# Antibody Fv variants against D-3-phosphoglycerate dehydrogenase

The target was D-3-phosphoglycerate dehydrogenase from Pseudomonadota, possibly a single domain of it.

Target sequence: MNFPEVSLPLHGGRRLMHIHENRPGVLTALNQIFADQGVNIAAQYLQTSARMGYVVIDIEADSDVAEKALLAMKAIPGTIRARLLY

Starting Fv, numbered sequentially along each chain: VH: EVQLVESGGGLVKPGGSLRLSCAASGFTFSIASMNWVRQAPGKGLEWVGRIRAKALSYPTDYAAPVKGRFTISRDDSKNTLYLQMNSLKSEDTAVYYCTTLLFYPSPFDGESYWGQGTLVTVSS VL: QSVLTQPPSVSGAPGQRVTISCTGSSSNIGSSSNVYWYQQLPGTAPKLIIYGYDKRPSGVPDRFSASKSGPSASLAITGLQAEDEADYYCQSNDVSRSGAAVFGTGTKVTVL

Here is the predicted structure of the unmutated complex.
């Protein structure tokens, strides 16, 4: 599965991506991770197929906070890949 | 309509135990992080702890004054949040609220929901 | 820091502007991008009026606004009305403690 490069402007200082099995509620679980850490989501881009979901999330956080959020994202069941893009 | 209804408050002696419940409705309970927040009479809000969603296998976090004495749990099949309070002290006297912050249906639209609270009085 | 510092009270006449400061630390407001503000009317549960440090939930009038800078946040109420008389709490999350919530000491707003 090829995912398009996201060309959206950076809004919040850090950009993460998450690739997951296409399951109900995964995006809501991602959003709650940021809420639980006091991190504002500045922008979100998603694309889904029958089997997988792809989301790019811009957050208003420094790199230390973003790394902690990345660890929580990786813990979501159905996660295929998660990365801090910058 | 989202509703949170706490129950189980009452009078208990120091060193005693009490279990609070919070019945939830009007949203998908299993995706929410659920919190307990308390407010001593005439005082401010104090976070007690949190239990996160089923997708993360229910991690819990506690404020220092209650850690080791209080246990948060949930039963998603009953849409119910619990607070088990052991070794109660007079400083635990407060109205206890269950609360959640939801970013649903949009990740950009946050809303918090609070129950009416239940009073716990710890007194000899 | 286990608590965010707010003034105990502020007051204003109807139509005036009041501000409420909320001072935390580098591990909470200083590192968390989200600051919440709650209004608590007497005898009721708190109600969210600001999230994301400056965003209002649906139904909250635009005379409520907020900002943050470094380890501090501020709530402003313009066009003060009698129904704004309440206690106001800020809240942040402590990134060094897995996002543990930290509330402010609370501010009573009195409408003269």
């Amino acid at each position: 599965m090829n995912f398009p490069e996201v060309s959206l402007p950076l809004h919040g200082g850090r950009r993460l991506m998450h690739i997951h099995e296409n399951r109900p509620g995964v995006l809501t679980a991602l959003n709650q991770i940021f809420a639980d850490q006091g991190v504002n989501i500045a922008a979100q881009y998603l694309q889904t197929s029958a089997r997988m979901g792809y989301v790019v999330i811009d957050i208003e956080a420094d790199s230390d906070v973003a790394e902690k959020a990345l660890l929580a994202m990786k813990a979501i069941p159905g996660t295929i890949r998660a990365r801090l893009l910058y | 309509e989202v509703q949170l209804v706490e129950s189980g408050g009452g009078l208990v002696k120091p060193g005693g135990s009490l279990r609070l419940s919070c019945a939830a409705s009007g949203f998908t309970f299993s995706i929410a992080s659920m919190n307990w927040v308390r407010q001593a009479p005439g005082k401010g809000l104090e976070w007690v702890g949190r239990i996160r969603a089923k997708a993360l296998s229910y991690p819990t976090d506690y404020a220092a004054p209650v850690k080791g004495r209080f246990t948060i749990s949930r039963d998603d099949s009953k849409n119910t949040l619990y607070l088990q309070m052991n070794s109660l002290k007079s400083e635990d006297t407060a109205v206890y609220y269950c609360t959640t912050l939801l970013f649903y249906p949009s990740p950009f639209d946050g809303e918090s929901y609070w129950g009416q609270g239940t009073l716990v009085t710890v007194s000899s | 820091q286990s608590v965010l510092t707010q003034p105990p009270s502020v007051s204003g006449a109807p139509g005036q502007r009041v501000t409420i400061s909320c001072t935390g630390s580098s591990s909470n407001i200083g590192s968390s991008s989200n600051v919440y503000w709650y209004q608590q009317l007497p005898g009721t549960a708190p109600k969210l009026i600001i999230y994301g440090y400056d965003k209002r939930p649906s139904g909250v009038p635009d005379r409520f606004s907020a900002s943050k800078s470094g380890p501090s946040a501020s709530l402003a109420i313009t066009g003060l009305q009698a129904e704004d008389e309440a206690d106001y709490y800020c809240q942040s999350n402590d990134v060094s403690r897995s996002g543990a919530a930290v509330f402010g000491t609370g501010t009573k707003v009195t409408v003269l």

All structures and changes in binding reported here were computed, not measured.

## Variant 1

I'd call heavy-chain R52N/F103L with light-chain N93S a predicted loser against the starting design. In heavy-chain CDR-H2, R52 had formed a salt bridge with target D36, and asparagine offered only a neutral hydrogen bond. In CDR-H3, F103 had rested against target A35, whereas leucine just grazed target Q32. Light-chain S93, in CDR-L3, lost the asparagine's hydrogen bond to the target D36 backbone. All the new side chains were smaller and may have loosened the fit, but none could be blamed individually.

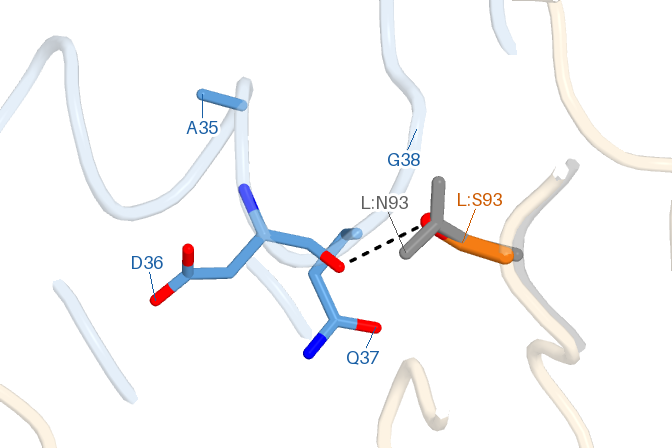
Light-chain N93S near target D36, Q37 and G38, with the old side chain gray, the new one orange and target residues blue. These views use one predicted model apiece and draw its polar contacts as dashes; a bond that most other predictions lack is treated as absent in the text.

## Variant 2

With light-chain N93H applied to the starting design, predicted binding went up. Histidine gave up the hydrogen bond to the target D36 backbone and lay against target D36, Q37 and G38, where a helix ends. Light-chain N34 also gained contact with target N40. A flat ring may have covered this turn better than a small amide. This variant became the current lead.

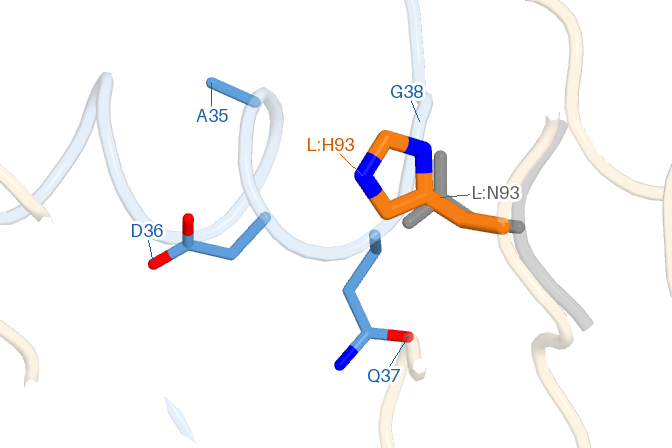
Light-chain N93H beside target A35, D36, Q37 and G38.

## Variant 3

The predicted effect of heavy-chain I31D/A32N/L101V on affinity was beneficial. In CDR-H1, D31 kept the isoleucine's contact with target T28, while N32 reached and hydrogen-bonded to target Q32, which alanine had not steadily touched. V101, in CDR-H3, turned a glancing contact with target Q32 into a backbone hydrogen bond and also met target A35.

Heavy-chain S33 added its own backbone bond to target Q32, though light-chain N34 lost one to target N40. Better pairing with the glutamine's amide plausibly explained the gain, but no substitution was tested alone. All three were carried forward.

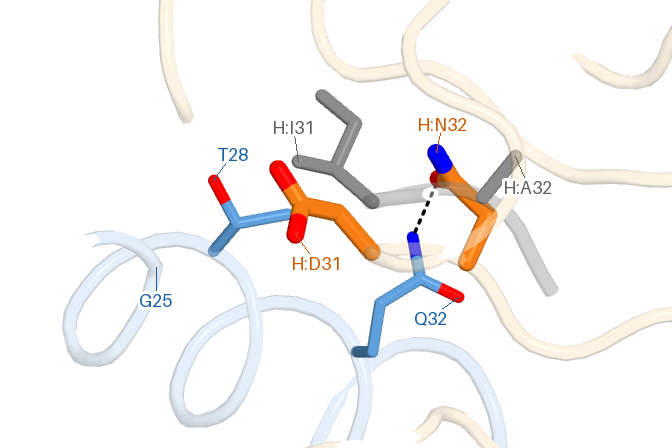
Heavy-chain I31D/A32N with target G25, T28 and Q32.

## Variant 4

Heavy-chain L56F with light-chain S33K/N34G came out a heavy loser in the prediction. The variant could not be placed reliably on the target, so its contacts were unknown. In the current lead, heavy-chain L56 touched target I76. Light-chain S33 and N34, in CDR-L1, made backbone bonds to target G38, and the serine also bonded to target N40 and E60. A long lysine next to a flexible glycine may have disrupted that close fit.

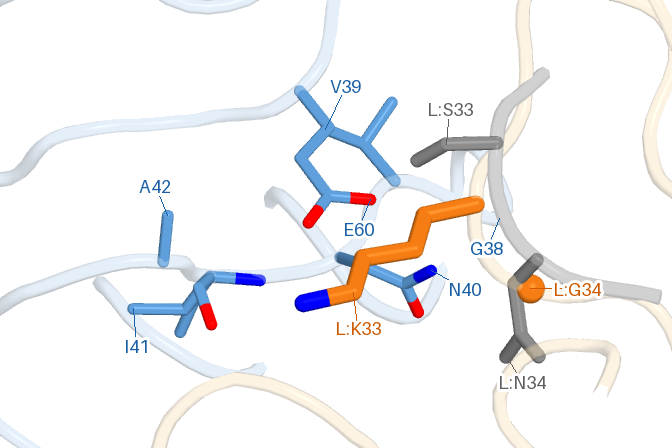
Light-chain S33K/N34G, laid onto the earlier design's pose, near target G38, N40 and E60.

## Variant 5

When heavy-chain F103I and light-chain H93Q/S98T were applied, predicted binding fell sharply. No dependable binding arrangement emerged. The substitutions removed the heavy-chain ring that lay against target N31 and A35 and the light-chain ring against target Q37 and G38, while light-chain S98 had been peripheral. Losing both flat surfaces was a possible cause.

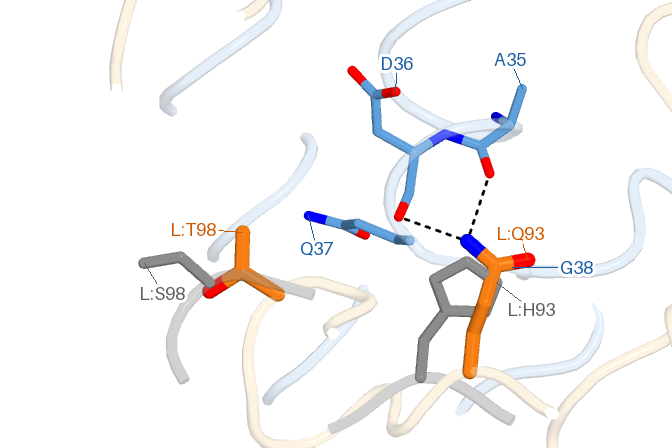
Light-chain H93Q/S98T near target D36, Q37 and G38.

## Variant 6

The expected effect of heavy-chain L56F with light-chain S32G was strongly detrimental. Phenylalanine extended the leucine's contact with target I76 to target I33 and A72, a reasonable hydrophobic match. Glycine, however, lacked the hydroxyl through which light-chain S32 had bonded to the backbone of target Q37 and G38. Heavy-chain N32 and V101 also lost their hydrogen bonds to target Q32. The missing serine seemed the likelier cause.

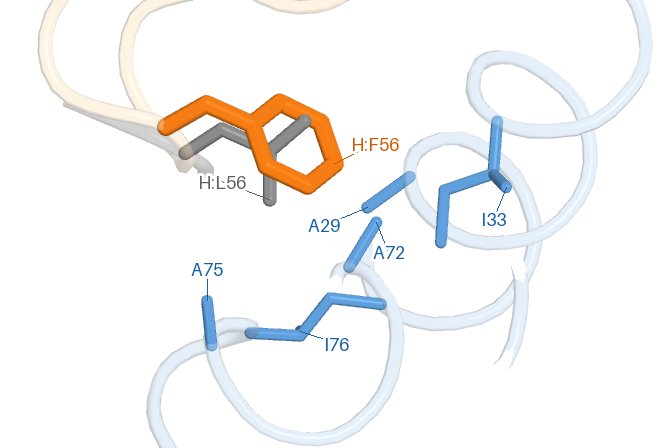
Heavy-chain L56F among target I33, A72 and I76.

## Variant 7

I'd call heavy-chain F108W with light-chain S32Y/G52Y a predicted loser by a wide margin. The modelled complex was too uncertain to interpret. Previously, heavy-chain F108 had lain along target strand residues I41, A42 and A43, light-chain S32 had bonded to the target backbone, and light-chain G52, in CDR-L2, had made a backbone bond to target N40. Each replacement was bulkier, so crowding was plausible.

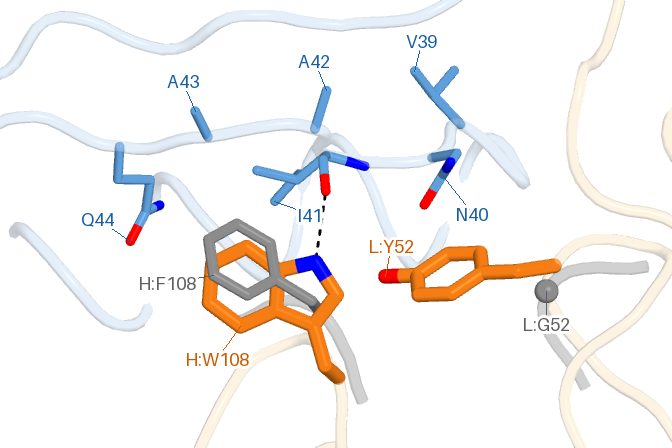
Heavy-chain F108W and light-chain G52Y beside target residues V39 to Q44.

## Variant 8

With heavy-chain F108Y alone, predicted binding went down. Phenylalanine had sat firmly against target I41, A42 and A43, but tyrosine only brushed target I41 and Q44. Neighbouring heavy-chain P107 lost contact with target Q44. The added hydroxyl apparently suited this largely nonpolar stretch poorly.

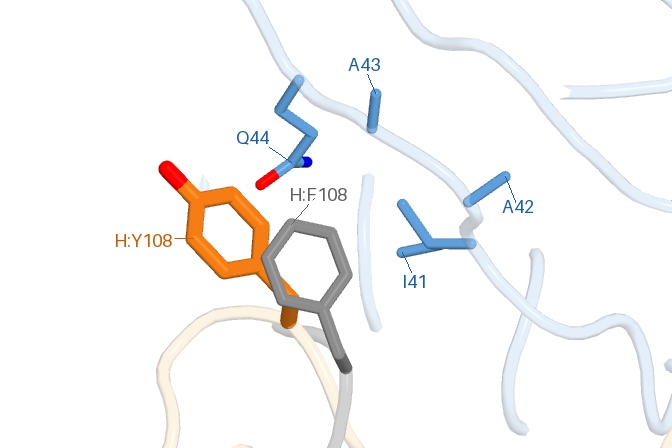
Heavy-chain F108Y along target I41, A42, A43 and Q44.

## Variant 9

Heavy-chain G110N was computed to be detrimental to affinity. Neither residue at this CDR-H3 position made steady contact with the target. Elsewhere, heavy-chain V101 lost target A35 while other residues gained contacts, so the interface did not clearly explain the result. Glycine may have allowed a loop shape that asparagine disfavored.

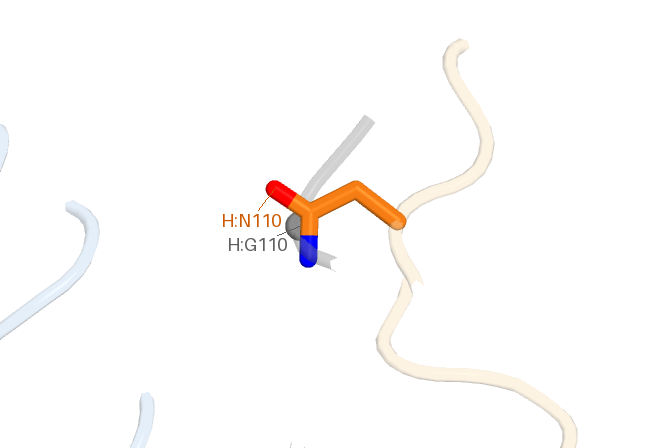
Heavy-chain G110N, with no target residue close enough to be drawn.

## Variant 10

Heavy-chain R52Q with light-chain S33N/G52Y was a predicted loser, and by a long way. Heavy-chain Q52 reduced the salt bridge with target D36 to a neutral hydrogen bond. Light-chain N33 bonded to target E60 but lost the serine's links to target G38 and N40. Light-chain Y52 leaned against target N40 without the glycine's backbone bond. Heavy-chain N32 and V101 also lost their bonds to target Q32, suggesting a disturbance across both chains.

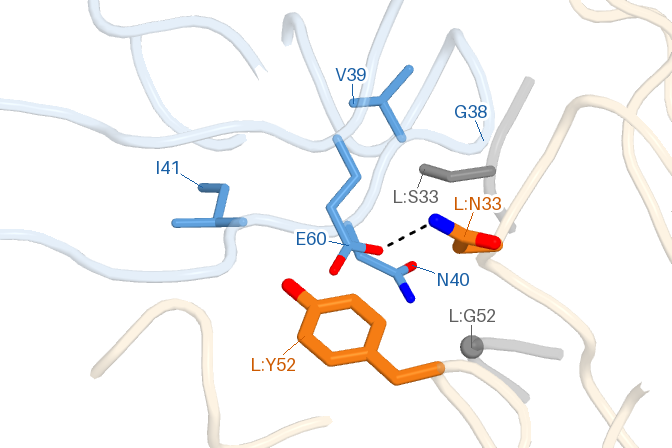
Light-chain S33N/G52Y near target G38, N40 and E60.

## Variant 11

Once heavy-chain F108H was applied, modelled binding went down. Histidine kept contact with target A43 and gained a backbone-to-backbone bond with target I41, but lost the phenylalanine's packing against target I41 and A42. As with tyrosine, a more polar ring seemed a poorer match for this strand.

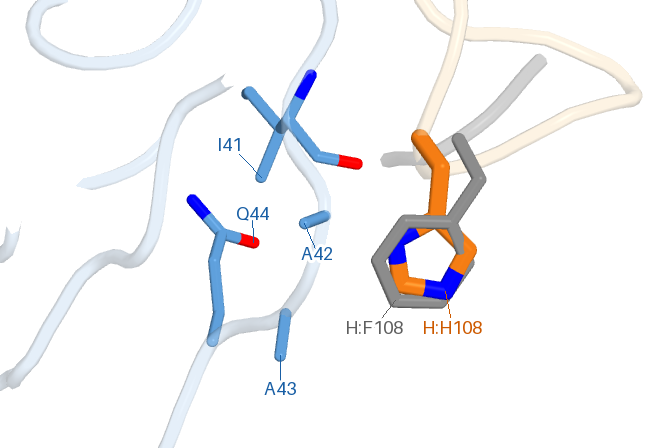
Heavy-chain F108H along target I41, A42, A43 and Q44.

## Variant 12

The predicted effect of heavy-chain L56F/D109N was beneficial. Where leucine had touched target I76, F56 spread across target A29, I33, A72 and I76. In CDR-H3, N109 hydrogen-bonded to target N40, which the aspartate had not steadily contacted. Heavy-chain F108 gained a backbone bond with target I41 but lost contact with target A42.

Fuller hydrophobic coverage and the new amide pairing could both have helped. The result also suggested that the light-chain substitutions had driven the losses in variants 4 and 6. This variant became the current lead.

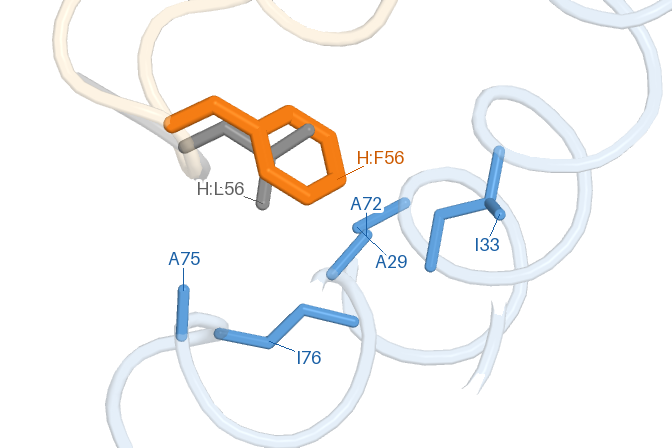
Heavy-chain L56F among target A29, I33, A72 and I76.

## Variant 13

I'd call light-chain G52R a severe loser for predicted binding. Arginine lay against target N40 but lost the glycine's backbone bond to it. Farther away, heavy-chain V101 lost its bond to target Q32, and light-chain V95 its bond to target K68. Together with the tyrosine variants, this suggested that a large side chain here pushed the Fv out of position.

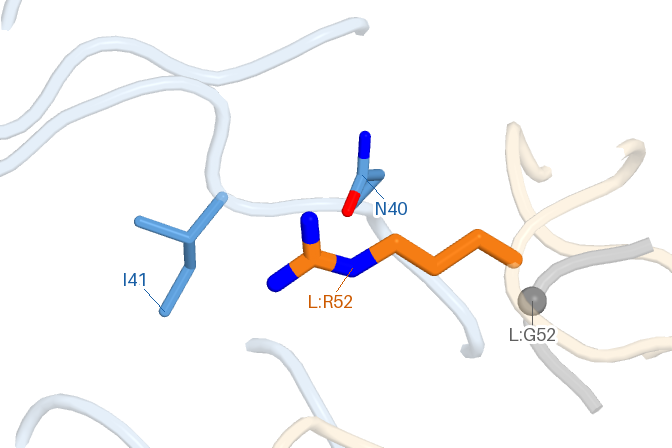
Light-chain G52R beside target N40 and I41.

## Variant 14

With heavy-chain F108Y/G110N and light-chain S32G applied, predicted binding dropped steeply. Heavy-chain Y108 still lay along the target strand but lost the backbone bond to target I41, and N110 only skimmed target A35 and V39. Light-chain G32 again gave up the serine's bonds to target Q37 and G38. Both heavy-chain substitutions had been unfavorable alone, so the penalties may have accumulated.

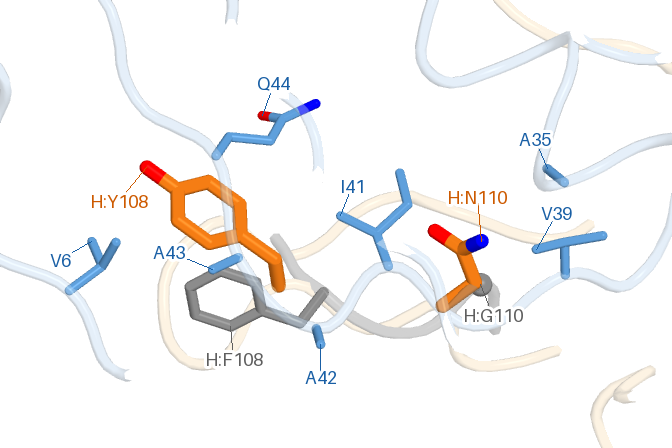
Heavy-chain F108Y/G110N near target A35, V39, I41, A43 and Q44.

## Variant 15

The expected effect of heavy-chain R52K with light-chain S33K was detrimental. Heavy-chain K52 kept the positive charge and still touched target D36, but formed no salt bridge, perhaps because it lacked arginine's reach and geometry. Light-chain K33 shifted to target Q37, abandoning the serine's bonds to target G38, N40 and E60. Either loss could have accounted for the decline.

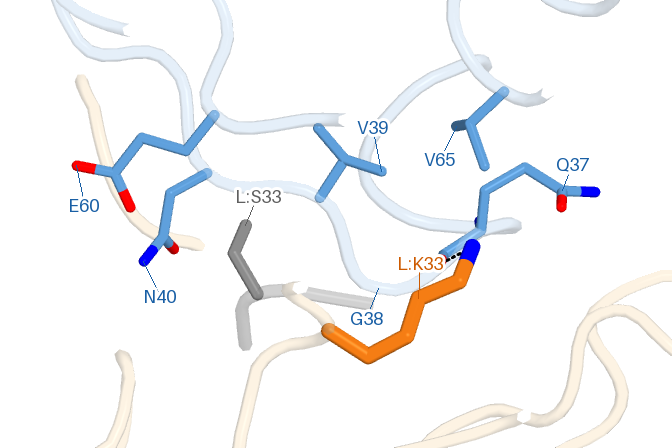
Light-chain S33K near target Q37, G38, N40 and E60.

## Variant 16

Heavy-chain A55D with light-chain Y53E/V95F was a major loser in the prediction. No trustworthy complex was obtained. Heavy-chain A55 had sat at the edge of the hydrophobic patch around target I76, and light-chain Y53 near target E60, so the new negative charges may have been unwelcome. Light-chain V95 had fitted against target V65 and bonded through its backbone to target K68, where phenylalanine may have been too large.

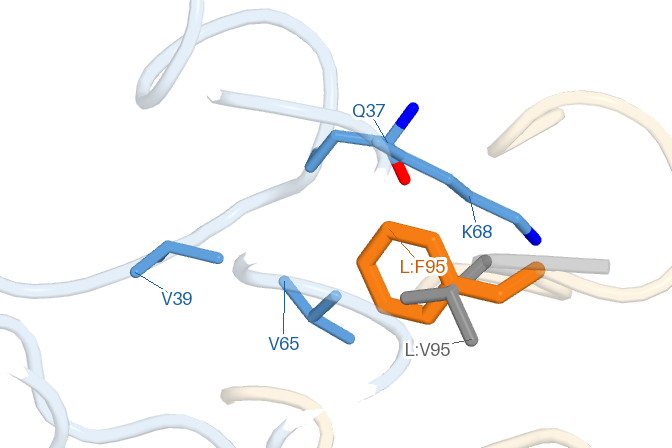
Light-chain V95F, laid onto the earlier design's pose, near target V65 and K68.

## Variant 17

When light-chain H93Q was applied alone, predicted binding fell sharply. Glutamine kept the histidine's contacts with target Q37 and G38 and added hydrogen bonds to the backbone of target A35, D36 and G38. However, heavy-chain N32 and V101 lost their bonds to target Q32, and heavy-chain F56 lost target A72. The local gains may have come at the cost of the heavy chain's seating.

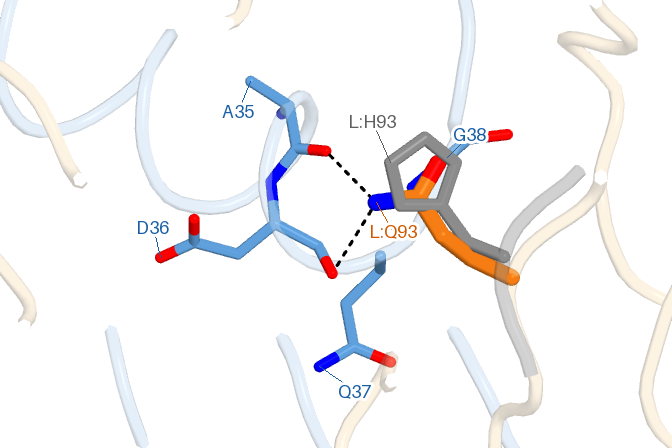
Light-chain H93Q beside target A35, D36, Q37 and G38.

## Variant 18

The computed effect of heavy-chain F103Y with light-chain Y53P/G99R was strongly detrimental. The binding position remained unresolved. Heavy-chain F103 had lain against target N31, A35 and I41, while light-chain Y53 and G99 had made only marginal contacts. A buried hydroxyl, a proline-constrained CDR-L2 or an arginine crowding CDR-L3 could each have contributed.

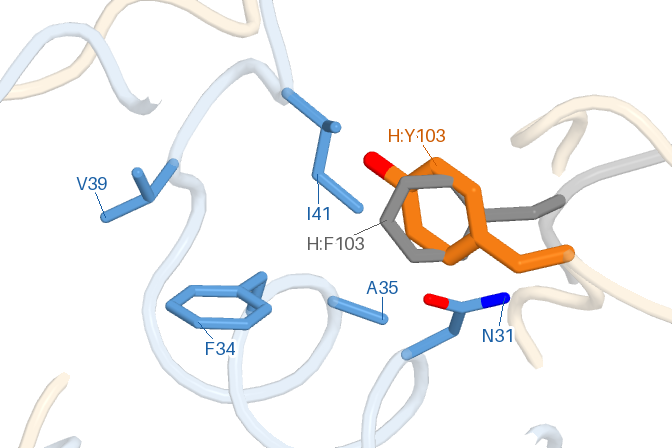
Heavy-chain F103Y near target N31, A35 and I41.

## Final design and target preferences

Variant 12 was the best overall, carrying heavy-chain I31D/A32N/L56F/L101V/D109N and light-chain N93H. Its interface was modelled with confidence, and its predicted binding was far better than the starting design's.

Final Fv: VH: EVQLVESGGGLVKPGGSLRLSCAASGFTFSDNSMNWVRQAPGKGLEWVGRIRAKAFSYPTDYAAPVKGRFTISRDDSKNTLYLQMNSLKSEDTAVYYCTTVLFYPSPFNGESYWGQGTLVTVSS VL: QSVLTQPPSVSGAPGQRVTISCTGSSSNIGSSSNVYWYQQLPGTAPKLIIYGYDKRPSGVPDRFSASKSGPSASLAITGLQAEDEADYYCQSHDVSRSGAAVFGTGTKVTVL

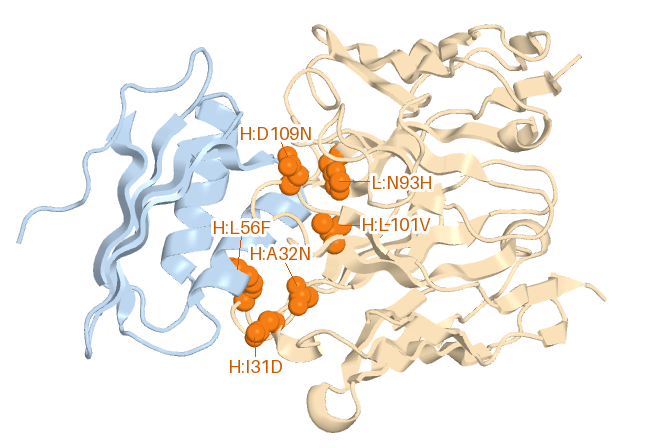
The final complex, with the target pale blue, the binder pale orange and side chains differing from the start shown as orange spheres.

Along the target helix, the predictions favored hydrogen bonds to Q32, supplied by heavy-chain N32 and the backbones of heavy-chain S33 and V101. Target D36 was best served by heavy-chain R52, supported by heavy-chain R50 and S33. Nonpolar surfaces were matched by phenylalanine: heavy-chain F56 at target I33 and I76, F103 at target A35 and I41, and F108 at target I41 and A43.

Around target G38 and N40, the predictions favored small residues that approached the backbone closely, namely light-chain S32, S33, N34 and G52, with heavy-chain N109 as a further partner for target N40. Light-chain H93 covered the end of the helix, and light-chain V95 met target V65.

Single substitutions argued against polar rings at heavy-chain 108, asparagine at heavy-chain 110, arginine at light-chain 52 and glutamine at light-chain 93. Replacing heavy-chain R52 or F103, or the light-chain serines at 32 and 33, also looked unfavorable, though only in combinations. Extra local hydrogen bonds were not favored when the heavy chain's bonds to target Q32 were lost along the way.